# Recognition of a DUF1311 domain-containing protein by a helical minibinder

The target was a DUF1311 domain-containing protein.

Target sequence: MRAYILTIALALSTSSSFAVSTCDSMPTKNQRMDCWSNLIGDYQREAEEYAFAVQESKKVPANVKHAVEEKHQAISNDANARCRKDELGYPENTCYIQQIQMFKDFTYKQTSKFGVPDKRLN

Starting binder: MSALRRIIYELREINFYLEYSLKYSLRRALFDAGDPEGMEEVDSIVESLQEYVNRLIEEVERYMASQ

Predicted complex (target, then binder):
Amino acid sequence: MRAYILTIALALSTSSSFAVSTCDSMPTKNQRMDCWSNLIGDYQREAEEYAFAVQESKKVPANVKHAVEEKHQAISNDANARCRKDELGYPENTCYIQQIQMFKDFTYKQTSKFGVPDKRLN
Amino acid sequence: MSALRRIIYELREINFYLEYSLKYSLRRALFDAGDPEGMEEVDSIVESLQEYVNRLIEEVERYMASQ
Repeated sequence: MRAYILTIALALSTSSSFAVSTCDSMPTKNQRMDCWSNLIGDYQREAEEYAFAVQESKKVPANVKHAVEEKHQAISNDANARCRKDELGYPENTCYIQQIQMFKDFTYKQTSKFGVPDKRLN
Repeated sequence: MSALRRIIYELREINFYLEYSLKYSLRRALFDAGDPEGMEEVDSIVESLQEYVNRLIEEVERYMASQ
């Protein structure tokens, strides 16, 4: 009984990965574009709130705050350097989201020991 | 100081919206219509808006540095 409860909880916590794949399954081009735009906007807002939480912390050293700020502002350039481009020259959507996730992972590694809440979940 | 930092982050979010929602959507429509001159016009206009937002960020940053 306890194992089933944990399995159900883990399955529910992975729903954001499923949402990423479902944008491409939308039936019209406009629906797919709207889905991807909203999803990337959500990931970007989450990354911004994580960066903001770091900057507001009284426990994170100034050099760590600076490193997080630089990494946050570098997401677009990192995506442009690493990702294949769509026909308009923008990084592929899933690759761009992966660059945002890498920023969140970097921020966790740099700041969790200073008590910044873990904001990696999607 | 928190309020000023929040303002900077909101201005950055405006630049993100201008690039990845507005500019992208307009360019997509013009690309599909085969209008490369229209795409260049959109690029010029949106980039000018982003430059004005960047000037505001710089002004807020200068004010914060003077505190």

All structures and binding effects described here came from computation rather than measurement.

## The target's loop and neighbouring helices

With Glu10→Tyr and Tyr24→Val in place in round 1, the binder appeared, in the prediction, to underperform the starting design by far. Binder Glu10 had formed a salt bridge with target Arg45, whereas tyrosine found no steady partner. Binder Tyr24 had hydrogen-bonded to target Asp86 and lain against Met33, Leu88 and Tyr90, of which the short valine reached only Tyr90. Either loss could have mattered, and the starting design remained the working design.

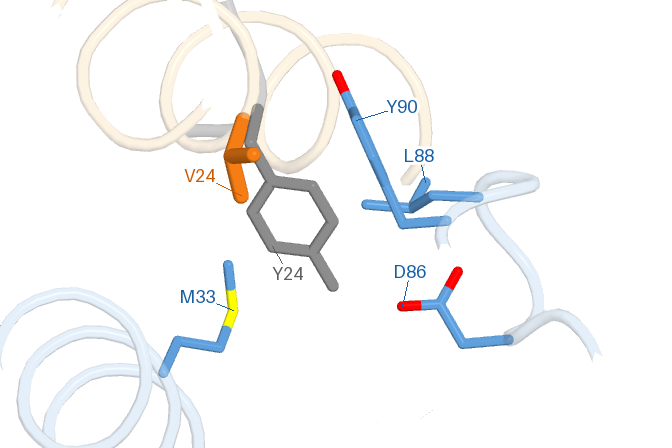
Tyr24→Val beside target Met33, Asp86, Leu88 and Tyr90, with the old side chain gray, the new one orange and target residues blue. Here and below, any dashes link polar atoms that lie close in one sampled model; the discussion ignores those that don't recur across predictions.

In round 2, grafting Glu13→Gln onto the working design left its predicted grip about the same. Glutamine removed a negative charge next to target Glu48 and added contact with target Arg45. Relieving that repulsion was apparently not enough, and the mutation was set aside.

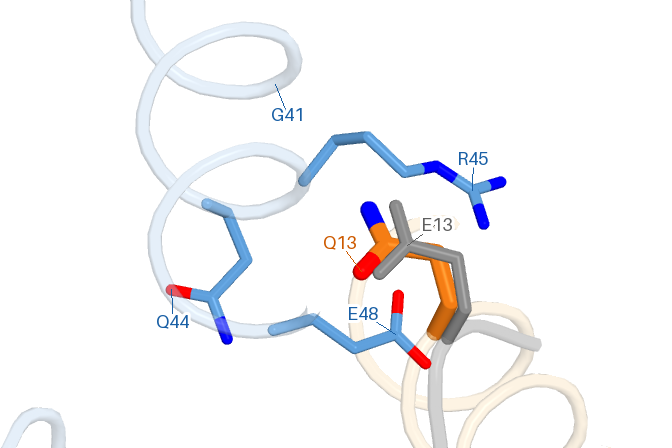
Glu13→Gln with target Gly41, Gln44, Arg45 and Glu48.

In the Ser25→Phe and Phe31→Met variant of round 3, predicted recognition was intact. The binder's new Phe25 rested on target Met33 and Ser37, while its Met31 took over the packing against target Glu87 and Leu88. The added contact brought no net gain, and neither mutation was kept.

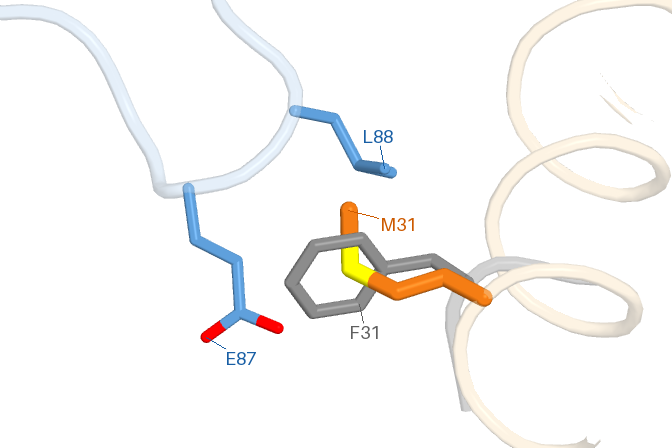
Phe31→Met with target Glu87 and Leu88.

Round 4, Phe16→Ile, gave what was likely a far poorer binder. The ring had covered target Ile40, Gly41, Gln44 and Tyr96, but isoleucine touched only Gln44, and binder Tyr20 lost its hydrogen bond to target Ser76. The branched side chain seemed a poor fit here and was dropped.

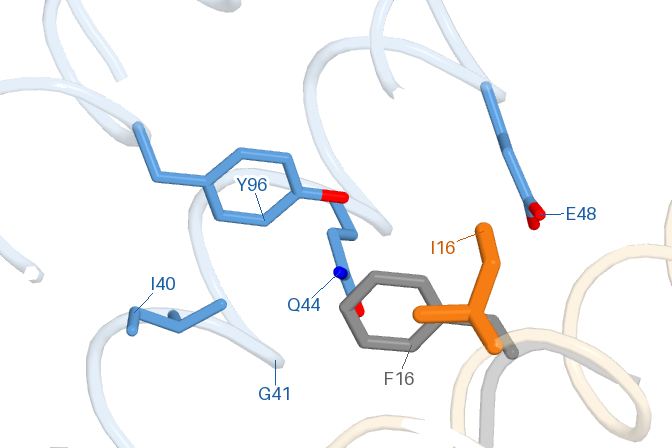
Phe16→Ile with target Ile40, Gly41, Gln44, Glu48 and Tyr96.

Introduced in round 5, Phe16→Val and Arg28→Gln gave a severely compromised predicted affinity and were discarded. The binder could not be placed reliably, so no new contacts could be read. Valine branches close to the backbone, like isoleucine, which made it the likelier cause.

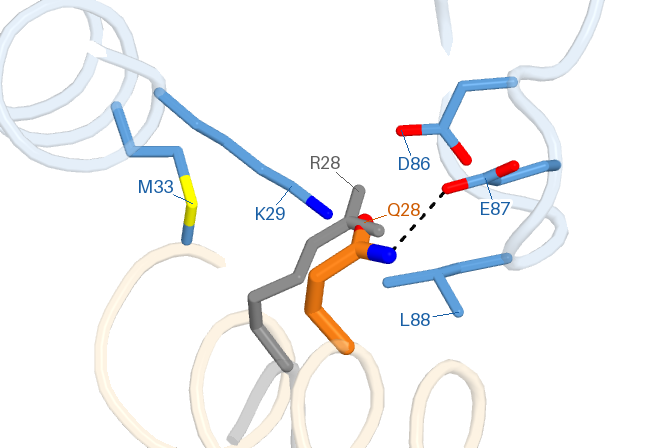
The site of Arg28→Gln, with target Lys29, Met33, Asp86, Glu87 and Leu88.

Adding Arg27→Lys and Arg28→Tyr in round 6 was expected to make little difference to binding. Binder Lys27 lost the arginine's hydrogen bond to the backbone of target Leu88. Binder Tyr28 gave up a salt bridge with target Glu87, but removed a positive charge near target Lys29 and retained packing on Met33 and Leu88. These effects may have cancelled, and the working design stood.

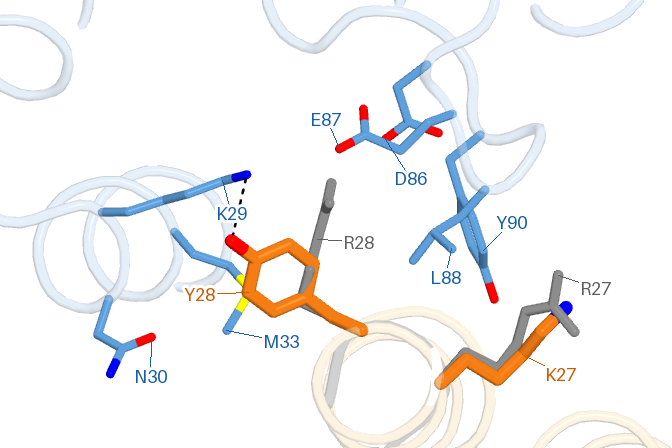
Arg28→Tyr and Arg27→Lys with target Lys29, Asn30, Met33, Asp86, Glu87, Leu88 and Tyr90.

## Both ends of the binding helix

With Arg5→Gly, Arg28→His and Phe31→His in round 7, the modelled binder fell far short of the working design. Binder Arg5 had lain across target Phe52 and Gln55 and paired with Glu56, whereas glycine, which also tends to destabilize helices, only grazed Phe52. Binder His28 traded the salt bridge with target Glu87 for a hydrogen bond to Asp86, and binder His31 touched only target Leu88. The blame could not be apportioned, and none was kept.

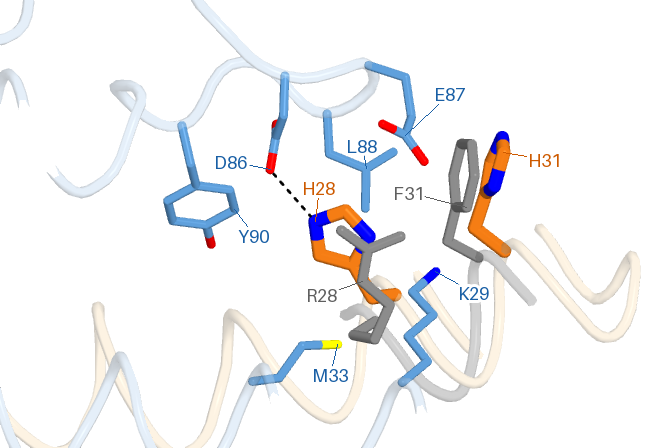
Arg28→His and Phe31→His with target Lys29, Met33, Asp86, Glu87, Leu88 and Tyr90.

In round 8, grafting on Arg5→Lys, Arg27→Pro and Arg28→Met greatly loosened the predicted grip. No dependable arrangement of the complex emerged, and the set was rejected. Proline cannot donate a backbone hydrogen bond and may have disrupted the binding helix, though its effect was not isolated.

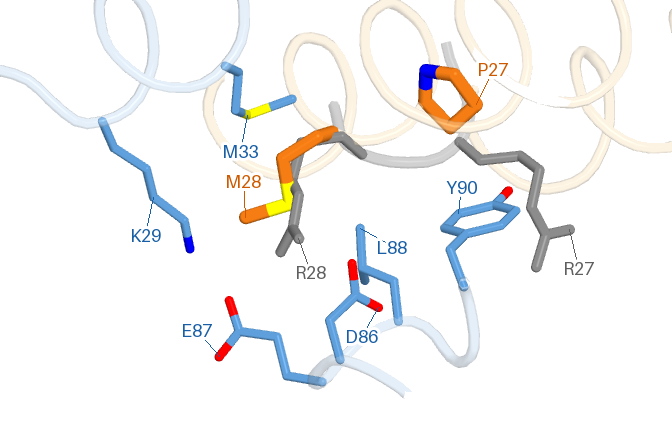
The sites of Arg28→Met and Arg27→Pro, with target Lys29, Met33, Asp86, Glu87, Leu88 and Tyr90.

## The target helix from Gly41 to Glu56

In the Glu13→Gln and Ser21→Gly variant of round 9, predicted recognition was better, and this became the working design. Binder Gln13 now hydrogen-bonded to the backbone of target Gly41, and binder Tyr17 settled against the same residue. Gly21 itself made no steady contact. Since Gln13 alone had been neutral, removing the serine may have let the helix sit differently.

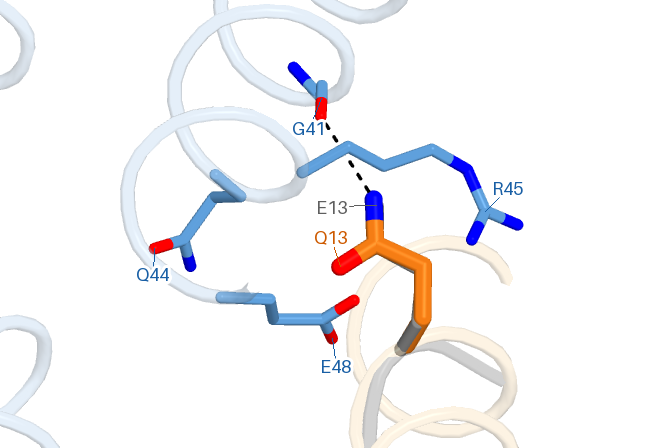
Glu13→Gln, with the old binder laid onto the new pose, beside target Gly41, Gln44, Arg45 and Glu48.

Round 10, Arg5→Lys, gave what was likely a poorer binder and was not retained. The charge was conserved, yet lysine only brushed target Phe52 and Gln55, against which arginine had packed. Surface contact therefore seemed to matter more than charge.

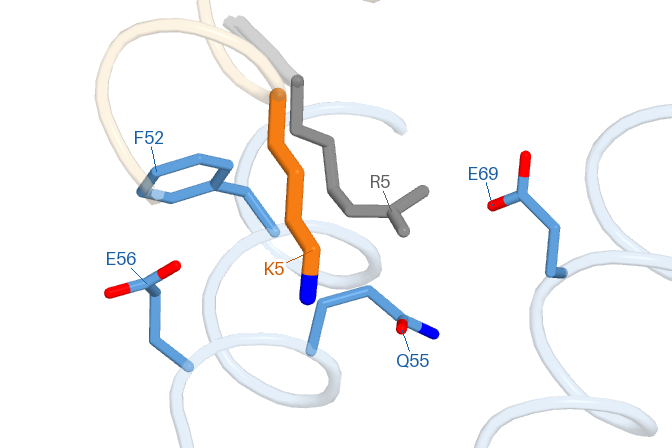
Arg5→Lys with target Phe52, Gln55, Glu56 and Glu69.

Introduced in round 11, Arg6→Leu and Gln13→Gly sharply reduced the computed affinity. Binder Leu6 still touched target Phe52 but could not form the salt bridge with Glu49. Binder Gly13 lost the contacts with target Gly41 and Arg45, and binder Glu10 also parted from Arg45. The eroded polar network offered a plausible explanation, and both mutations were dropped.

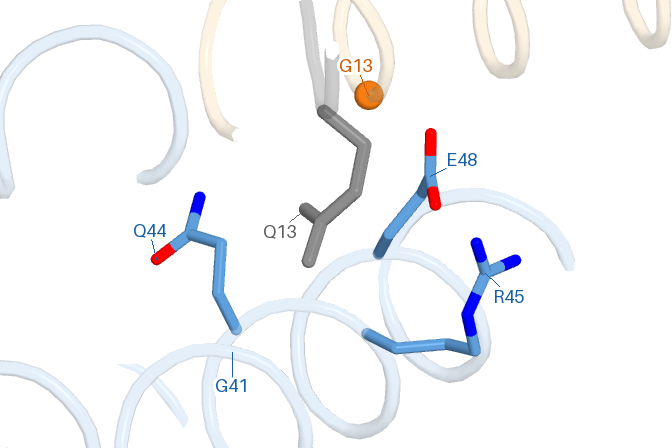
Gln13→Gly with target Gly41, Gln44, Arg45 and Glu48.

Adding Arg5→Ile in round 12 was expected to leave binding much as it was. Isoleucine preserved the packing on target Phe52 and Gln55 without any charge, supporting the inference drawn from lysine. The working design kept its arginine.

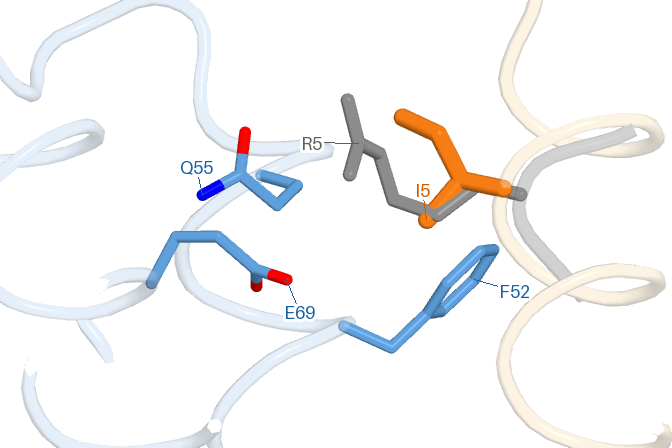
Arg5→Ile with target Phe52, Gln55 and Glu69.

## The loop around Asp86 and the patch around Ile40

With Tyr24→Lys in round 13, the binder was predicted to outbind the working design, which it replaced. Lysine's long aliphatic stem maintained contact with target Met33, Leu88 and Tyr90, while its amine formed a salt bridge with Asp86 in place of the tyrosine's hydrogen bond. It probably succeeded by combining complementary charge with the reach that valine had lacked.

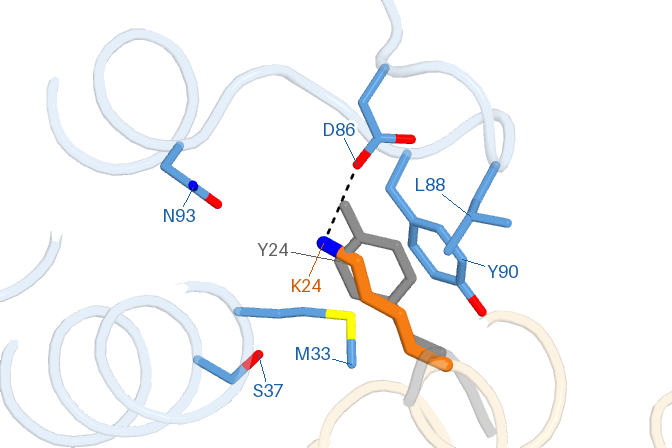
Tyr24→Lys with target Met33, Ser37, Asp86, Leu88, Tyr90 and Asn93.

In round 14, grafting on Gln13→His, Arg27→Phe and Arg28→Gln improved the predicted grip, and all three were carried forward. Binder His13 hydrogen-bonded to target Glu48 instead of Gly41. Binder Phe27 exchanged a hydrogen bond for packing on target Leu88 and Tyr90, although binder Lys24 withdrew from target Met33 and Leu88. Binder Gln28 engaged target Glu87 through a hydrogen bond, without bringing a like charge near Lys29. Each change was chemically reasonable, but none could be credited alone.

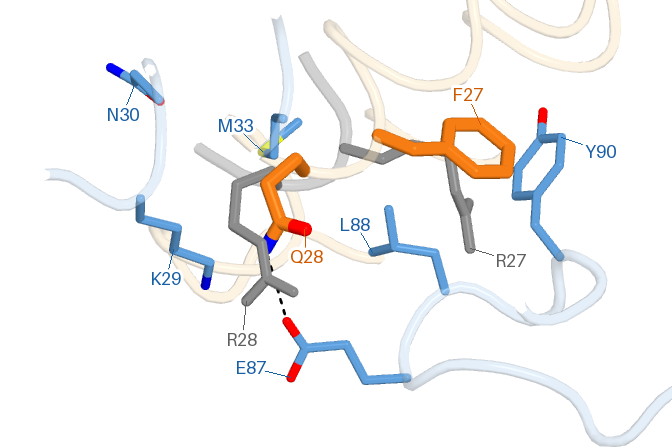
Arg28→Gln and Arg27→Phe with target Lys29, Asn30, Met33, Glu87, Leu88 and Tyr90.

In the Phe16→Asp variant of round 15, predicted recognition was essentially intact. Aspartate retained only the contact with target Gln44 and placed a negative charge near Glu48, so the contacts did not explain this tolerance. The working design had changed since isoleucine was tried, but the result cautioned against calling the ring indispensable. Phe16 stayed.

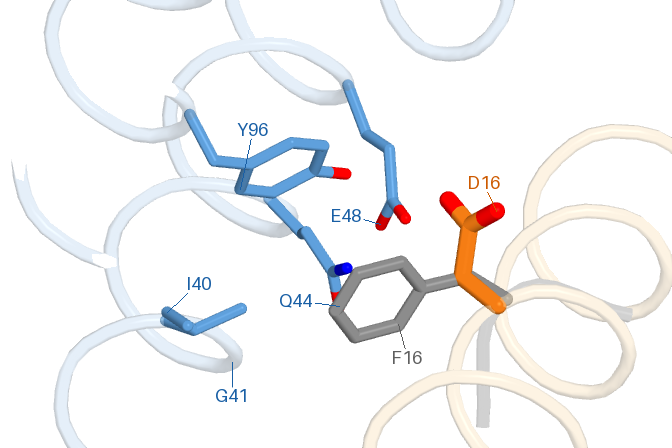
Phe16→Asp with target Ile40, Gly41, Gln44, Glu48 and Tyr96.

Round 16, Phe16→Tyr with Lys23→Ala, gave what was likely a much poorer binder, and both were rejected. Binder Tyr16 hydrogen-bonded to the backbone of target Ser37 and Gly41 but left Tyr96, while position 23 stayed peripheral. Elsewhere, binder Arg5 lost its salt bridge with target Glu56, and binder Glu19 a hydrogen bond to target Tyr90. Accommodating the hydroxyl may have shifted the helix, though a cost from Ala23 could not be excluded.

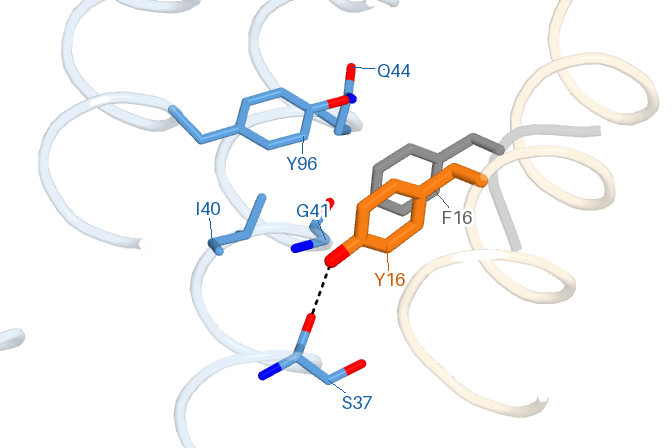
Phe16→Tyr with target Ser37, Ile40, Gly41, Gln44 and Tyr96.

Introduced in round 17, Phe27→Leu and Gln67→Ser roughly conserved the predicted affinity and were not adopted. Binder Leu27 kept contact with target Leu88 but not Tyr90, and position 67 had no steady partner in either form. A smaller hydrophobic side chain apparently sufficed at position 27.

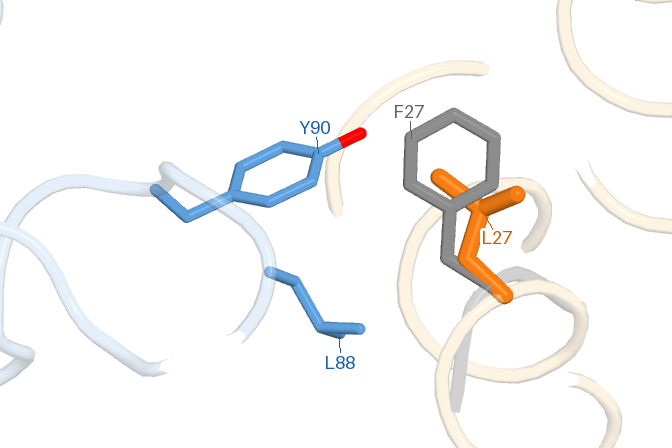
Phe27→Leu with target Leu88 and Tyr90.

## The interface as a whole

The best design was that of round 14, which carried His13, Gly21, Lys24, Phe27 and Gln28. It had a confidently modelled interface and was predicted to bind far better than the starting design.

Final binder: MSALRRIIYELRHINFYLEYGLKKSLFQALFDAGDPEGMEEVDSIVESLQEYVNRLIEEVERYMASQ

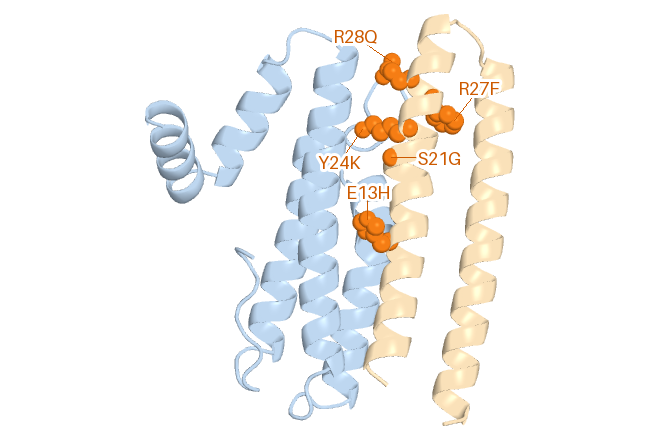
The final complex, with the target pale blue, the binder pale orange and side chains differing from the start as orange spheres.

The predictions favored a single helix joining polar contacts to hydrophobic packing. At its beginning, binder position 5 called for a side chain that lay against target Phe52 and Gln55, either arginine or isoleucine. Binder Arg6, Glu10 and Arg12 complemented target Glu49, Arg45 and Glu69, respectively. Binder Tyr9 and Tyr20 supplied aromatic packing, though neither they nor Arg12 were varied.

In the middle, the favored designs had a hydrogen-bonding glutamine or histidine at binder position 13, together with Gly21. Phenylalanine suited position 16, although aspartate was unexpectedly tolerated. At the target's loop, the clearest isolated gain came from binder Lys24 facing target Asp86. Hydrophobic residues at binder positions 27 and 31 covered target Leu88, and neutral Gln28 fitted between the opposite charges of target Lys29 and Glu87.

The predictions disfavored lysine at binder position 5 and isoleucine at 16. Less certainly, because they came with other mutations, they argued against valine or tyrosine at 16, valine at 24, glycine at 5 or 13, proline at 27, and giving up the salt bridges at 6 and 10.